The surface covered by this binder is a patch of helices and loops on a DUF1266 domain-containing protein from the Terrabacteria group, where leucine, isoleucine and valine side chains lie among charged and polar ones. The binder is a 68-residue minibinder. All structures and binding outcomes described here come from computation, and none has been measured.

Target sequence: MSSKQATLDPTDLWGLALGAVLFEMNGYDAANNYEIEPTEENLEAIRRSLKRGWGIESTEDLMDNLRWLQEEGHRTSFYEMRSFLSTLSMADQSAFLETLPKNTEKHMQYILVKAYMHKLPLAGIAAWDFGRYVDLCRMGAFVGYISEETSWELIRKVAVVAQESYSGWLEYGISYVAGRQFWLGTISEEKAKQHTDYVRSLVLNKDSLWRRLDWNLKLVDEEEAEEAAEAEEVEAEAVETVVVEKEELEAEAMETVVAETVEVQTEAVESEIAQAEPAEVTAKDAETEHIEVATEEAETETRQK

Starting binder: MRRRFYFSSRNYSPKELEKAEKVKKKAKKLIEESDIDEDAKEYLRDYVDSYDPDQIFDIYWFLKKILR

At the start, the binder's second and third helices supply most of the contacts. Below, residues numbered up to 68 are the binder's, and all higher numbers are the target's. Each variant is made from the best design so far and compared with it.

Ile66Gln, in helix 3, is predicted to weaken binding greatly. The isoleucine rests against target Leu170, Arg200 and Val203, whereas the glutamine variant cannot be placed reliably on the target. A polar amide is probably a poor partner for two aliphatic side chains and the hydrocarbon stem of an arginine. The swap is dropped.

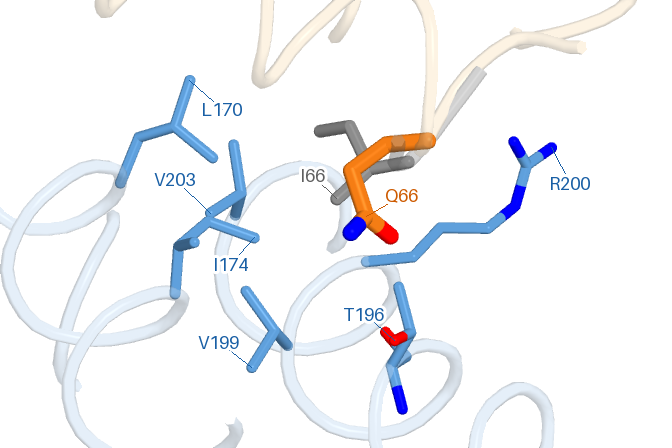
Ile66Gln, laid onto the earlier pose near target Leu170, Arg200 and Val203, with the old side chain gray, the new one orange and target residues blue. Throughout, dashed lines are the polar contacts of just the one model drawn; the text goes by what most predictions agree on, which may be fewer bonds.

Asp58Ala, also in helix 3, is predicted to strengthen binding greatly. Both side chains lie against target Lys119, but the aspartate forms no salt bridge with it. Alanine may avoid the cost of stripping water from a poorly compensated charge. The binder also shifts, and its Arg68 no longer sits close to the like charge of target Lys193. This becomes the best design so far.

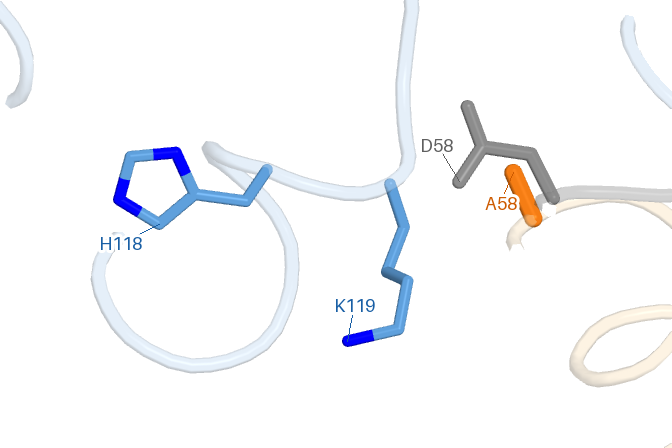
Asp58Ala beside target His118 and Lys119.

Combining Asp39Tyr, Phe62Ile, Lys65Leu and Leu67Gln sharply weakens predicted binding, and none is kept. Beforehand, Asp39 in helix 2 forms a salt bridge with target Arg211, while Phe62 spans target Lys119, Leu120, Leu170, Glu171 and Ile174. Lys65 meets Ile174, and Leu67 only grazes the surface. Losing the salt bridge or the broad ring could matter, but the variant has no dependable pose to examine.

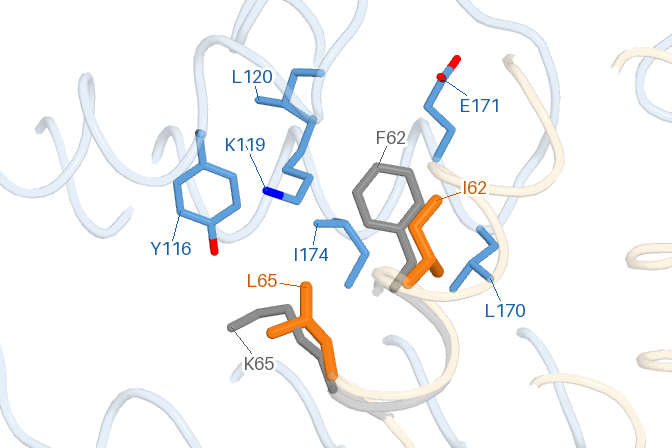
Phe62Ile and Lys65Leu, laid onto the earlier pose near target Lys119, Leu170 and Ile174.

With Tyr51Leu, Ile66Tyr and Arg68His, binding is predicted to weaken. Leucine at loop position 51 loses the tyrosine's hydrogen bonds to target Ser167, and His68 finds no lasting partner. The binder sits differently, with Tyr66 against target Thr196 instead of Leu170 and Val203. The ring may be too bulky for the isoleucine's place, though the swaps are not tested separately. The variant is set aside.

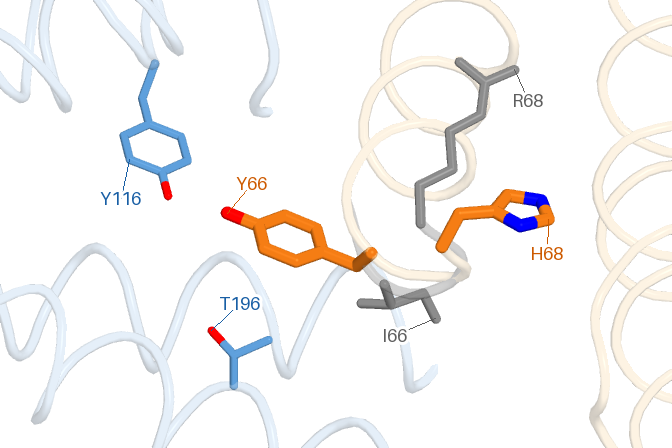
Ile66Tyr and Arg68His near target Tyr116 and Thr196, with the old binder laid onto the new pose.

Arg3Ser, Tyr47Leu and Phe62Arg together are predicted to weaken binding substantially. Arg62 gains a salt bridge with target Glu171 but gives up the phenylalanine's packing against Lys119 and Leu120. Leu47, in helix 2, still touches target Leu170 but lacks the tyrosine's hydrogen bonds to the target backbone, and binder Leu63 and Lys65 lose their packing. Position 3 has no stable contact either way. A new salt bridge apparently cannot offset these losses, and the swaps are discarded.

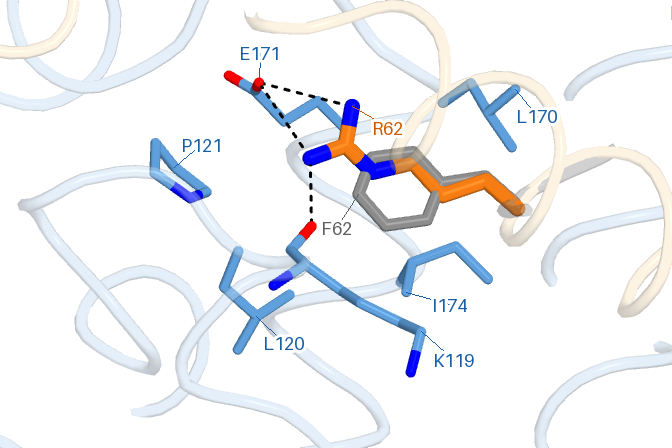
Phe62Arg among target Lys119, Leu120, Leu170, Glu171 and Ile174.

The set Tyr51Lys, Ile66Gln and Leu67Glu is predicted to weaken binding severely and is not retained. Lys51 loses the hydrogen bonds to target Ser167. In a different pose, Gln66 leaves Leu170 and Val203 for target Lys193 and Asp197, and the backbone of Glu67 bonds to Lys193. Since Ile66Gln is very damaging alone, it may be enough to explain this result.

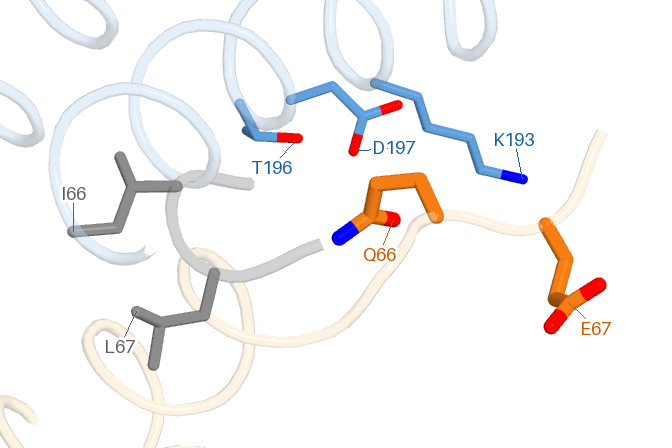
Ile66Gln and Leu67Glu near target Lys193, Thr196 and Asp197, with the old binder laid onto the new pose.

Asn11Gly leaves predicted binding about the same. Neither residue at this loop position holds a contact with the target, so removing the side chain takes nothing directly from the interface. Asn11 stays.

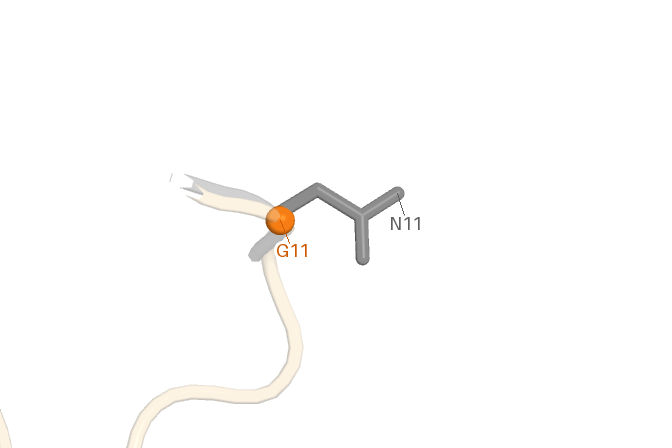
Asn11Gly, with the old binder laid onto the new pose and no target residue near enough to draw.

Arg4Lys, Lys28Tyr, Tyr51Arg and Lys65Leu are jointly predicted to strengthen binding. Positions 4 and 28 do not engage the target. Arg51 preserves the hydrogen bonds to target Ser167, and Leu65 takes over the lysine's contact with target Ile174, plausibly a better match for that nonpolar side chain. As the binder shifts, Ile66 also reaches target Val199. No single swap can be credited, and all four are carried forward.

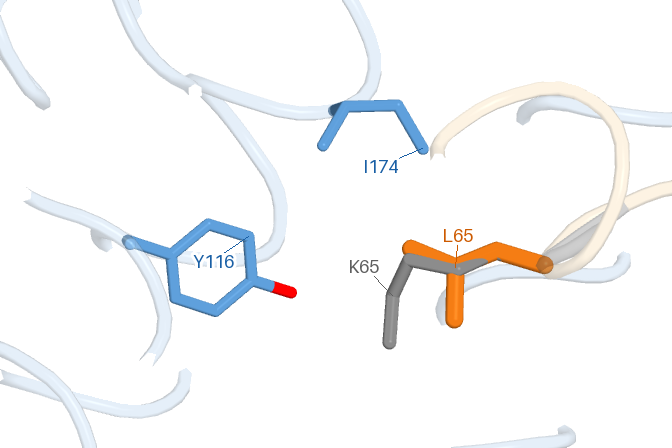
Lys65Leu beside target Tyr116 and Ile174.

Making Arg2Lys, Tyr47Leu, Leu65Arg and Ile66Glu at once is predicted to weaken binding greatly. No reliable pose emerges. Position 2 has no steady contact to lose, but Leu47 cannot supply the tyrosine's hydrogen bonds, and charges replace the aliphatic residues facing target Ile174, Leu170, Val199 and Val203. Burying charge on that surface is likely to be costly. The best design so far stands.

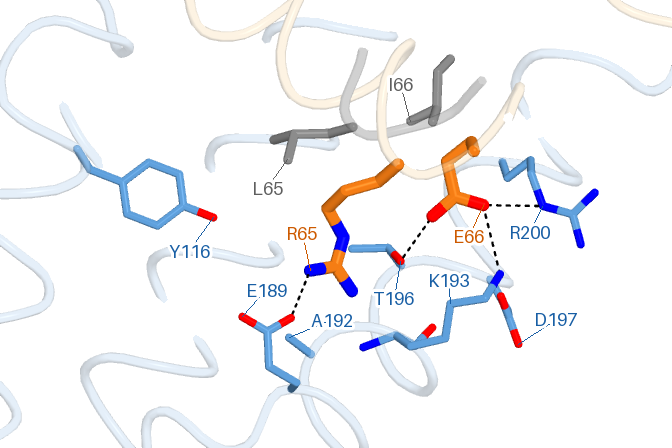
Ile66Glu and Leu65Arg with target Tyr116, Lys193, Thr196, Asp197 and Arg200.

In helix 3, Ile59Phe, Trp61Phe and Phe62Ala are predicted to strengthen binding. Where Ile59 only brushes target Leu170, Phe59 lies against both Leu170 and Glu171. Ala62 retains just Leu170 and Ile174 from the former ring's partners, while Phe61 keeps the tryptophan's contacts with target Tyr116 and Lys119. In effect, a ring moves about one helical turn, and the small residue at 62 may make room for it. All three swaps are kept.

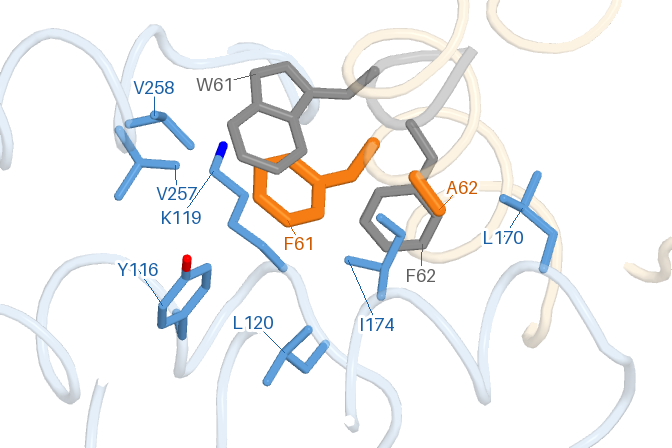
Trp61Phe and Phe62Ala near target Tyr116, Lys119, Leu170 and Ile174.

After Lys4Arg, Phe5Glu, Phe59Tyr and Ala62Tyr, predicted binding is weaker. Tyr59 adds a hydrogen bond to target Ser167, and Tyr62 bonds to Glu171 and the Lys119 backbone. However, binder Tyr47 loses its hold on Glu171, and Glu5 gives up the loop phenylalanine's packing against target Tyr79, Leu122 and Ala123. Position 4 remains unengaged. Competition among the rings or the lost loop contact could outweigh the new bonds, and the variant is dropped.

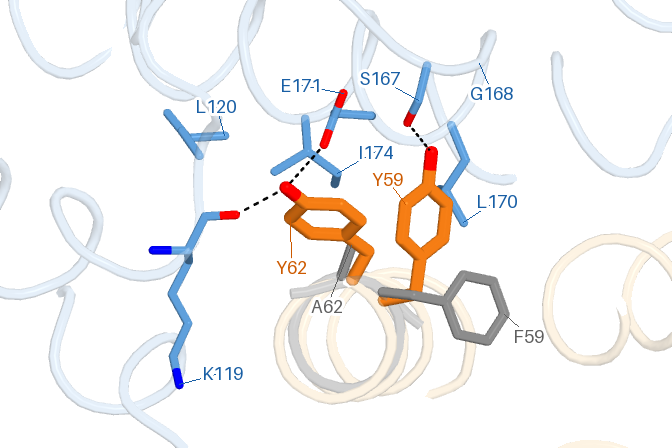
Ala62Tyr and Phe59Tyr near target Lys119, Ser167, Leu170 and Glu171, with the old binder laid onto the new pose.

Gln55Asn makes no appreciable difference to predicted binding. Both amides sit against target Ser167 from helix 3, so this contact seems to tolerate a side chain one carbon shorter. Gln55 is retained.

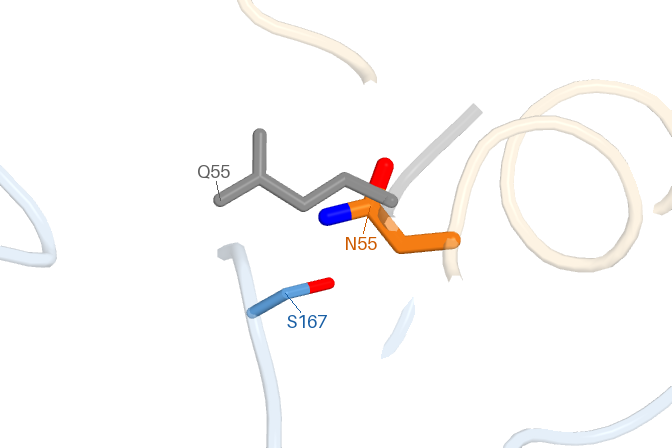
Gln55Asn beside target Ser167.

With Phe7Lys, predicted binding is essentially unchanged. The loop phenylalanine only skims target Glu164, and the lysine forms no lasting contact despite its complementary charge. The swap is not adopted.

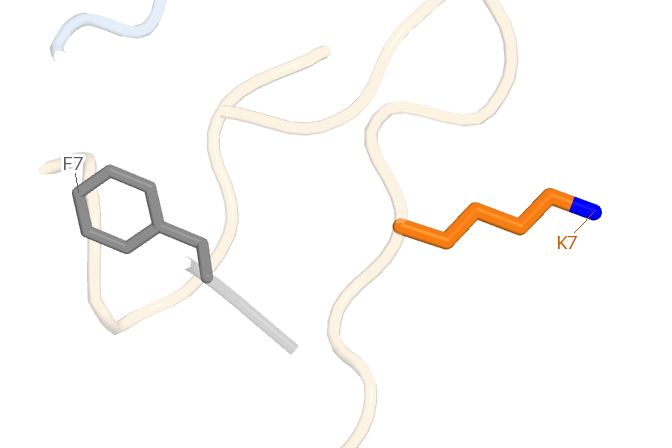
Phe7Lys, with the old binder laid onto the new pose and no target residue within drawing range.

Leu44Trp, Tyr47Gln and Phe61Trp are predicted to weaken binding by a wide margin. In helix 2, Leu44 rests on target Leu204, whereas Trp44 meets Leu170 and Val203, and binder Ala40 also loses Leu204. Gln47 keeps none of the tyrosine's contacts. Trp61 still meets target Tyr116 and Lys119, as it does in earlier designs. The bulky Trp44 may push helix 2 out of place, but its effect is not isolated. None of the swaps is kept.

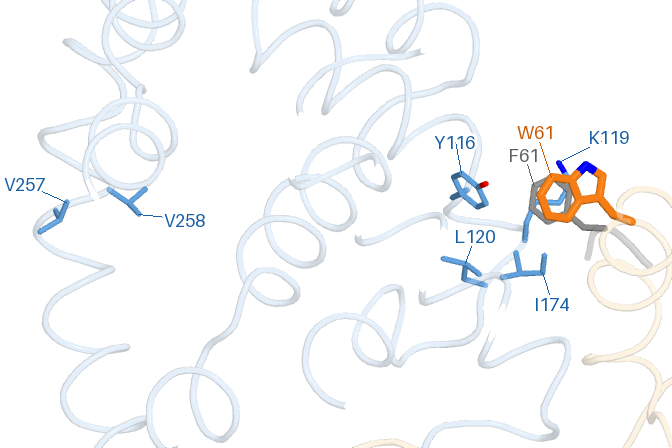
Phe61Trp near target Tyr116, Lys119 and Ile174.

For Tyr47Met, Asp54Glu and Ile66Asn, the prediction is much weaker binding. Met47 disengages from the target, and loop position 54 has no steady partner before or after. Asn66 adds a hydrogen bond to the backbone of target Arg200 but loses Val199 and Val203, again suggesting that nonpolar packing matters here. The variant is discarded.

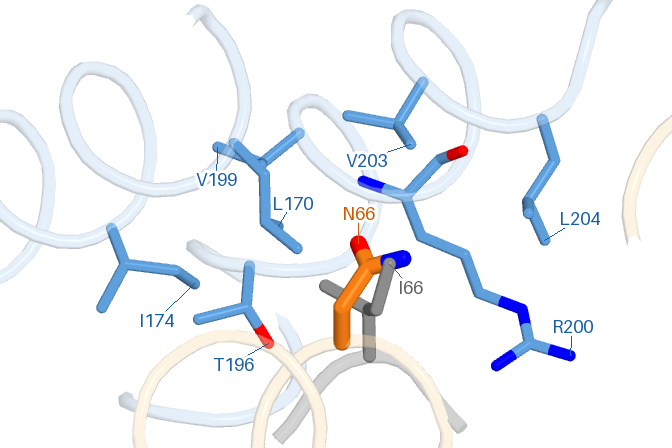
Ile66Asn among target Leu170, Val199, Arg200 and Val203.

Met1Ala, Tyr43Phe, Asp54Ser and Lys64Arg have little net effect on predicted binding. Ala1 loses the methionine's contacts with target Gln70, Val158 and Val161, which suggests they contribute little. Phe43 lies against target Arg211 as the tyrosine does, so the hydroxyl appears dispensable. Positions 54 and 64 remain without stable contacts, and the best design so far is unchanged.

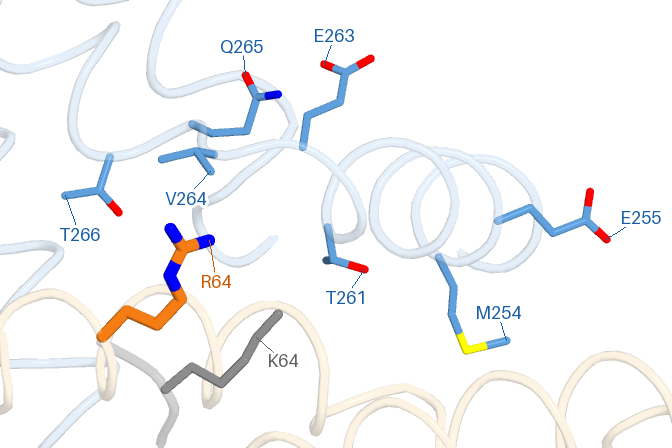
Lys64Arg with target Met254, Glu255, Thr261 and Glu263.

Arg3Ser, Phe5Pro, Lys26Ala and Tyr47Gln leave predicted binding roughly level and are not adopted. Ser3 loses salt bridges with target Glu164 and Glu232, Pro5 loses the packing around Leu122, and Gln47 loses the tyrosine's network from Gly168 to Glu171. Position 26 is off the interface. The contacts do not explain why so much can go at no apparent cost, and the result cautions against blaming positions 5 or 47 alone for earlier losses.

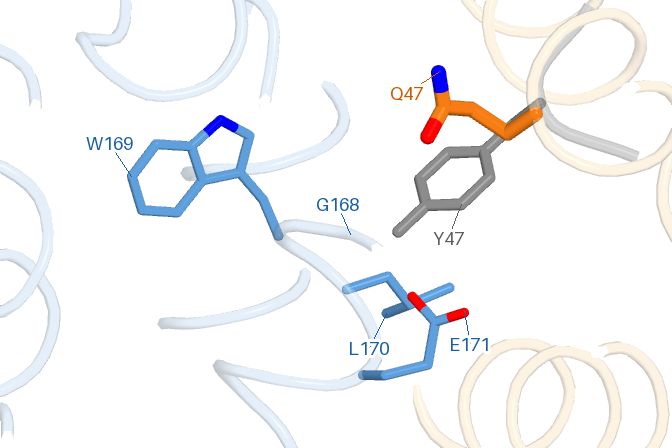
Tyr47Gln beside target Gly168, Trp169, Leu170 and Glu171.

The best design overall carries Arg4Lys, Lys28Tyr, Tyr51Arg, Asp58Ala, Ile59Phe, Trp61Phe, Phe62Ala and Lys65Leu. It is predicted to bind far more strongly than the starting binder, and its interface is modelled with confidence.

Final binder: MRRKFYFSSRNYSPKELEKAEKVKKKAYKLIEESDIDEDAKEYLRDYVDSRDPDQIFAFYFALKLILR

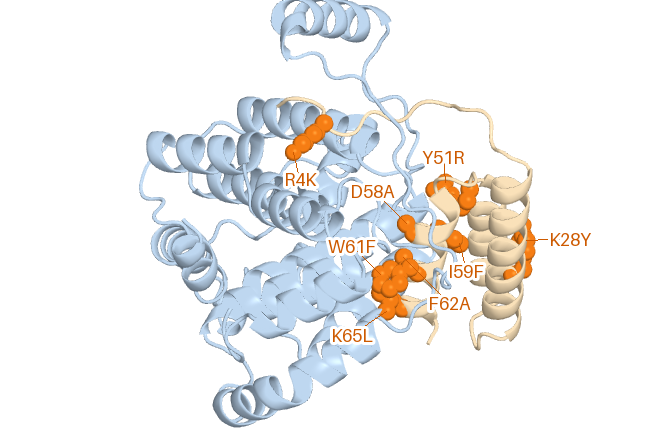
The whole final complex, with the target pale blue, the binder pale orange and side chains that differ from the start as orange spheres.

On this target, the predictions favor a largely nonpolar face on binder helix 3, covering target Leu170, Ile174, Val199 and Val203 and extending to Lys119. The clearest evidence, from single swaps, supports isoleucine over glutamine at 66 and alanine over aspartate at 58. Grouped swaps support phenylalanine at 59 paired with alanine at 62, an aromatic ring at 61, leucine at 65, and a residue at 51, such as arginine, that hydrogen bonds to target Ser167. In helix 2, the favored designs keep Leu44 against target Leu204 and Asp39 paired with target Arg211, though neither is tested alone. Tyr47 and the binder's N-terminal loop make plausible contacts but are not shown to be essential.

The predictions argue most consistently against polar, charged or bulky aromatic replacements for Ile66. More tentatively, they disfavor tryptophan at 44, arginine at 62, and tyrosines at both 59 and 62. Added hydrogen bonds or salt bridges appear to be a poor trade when they disturb the nonpolar packing at the center of the interface.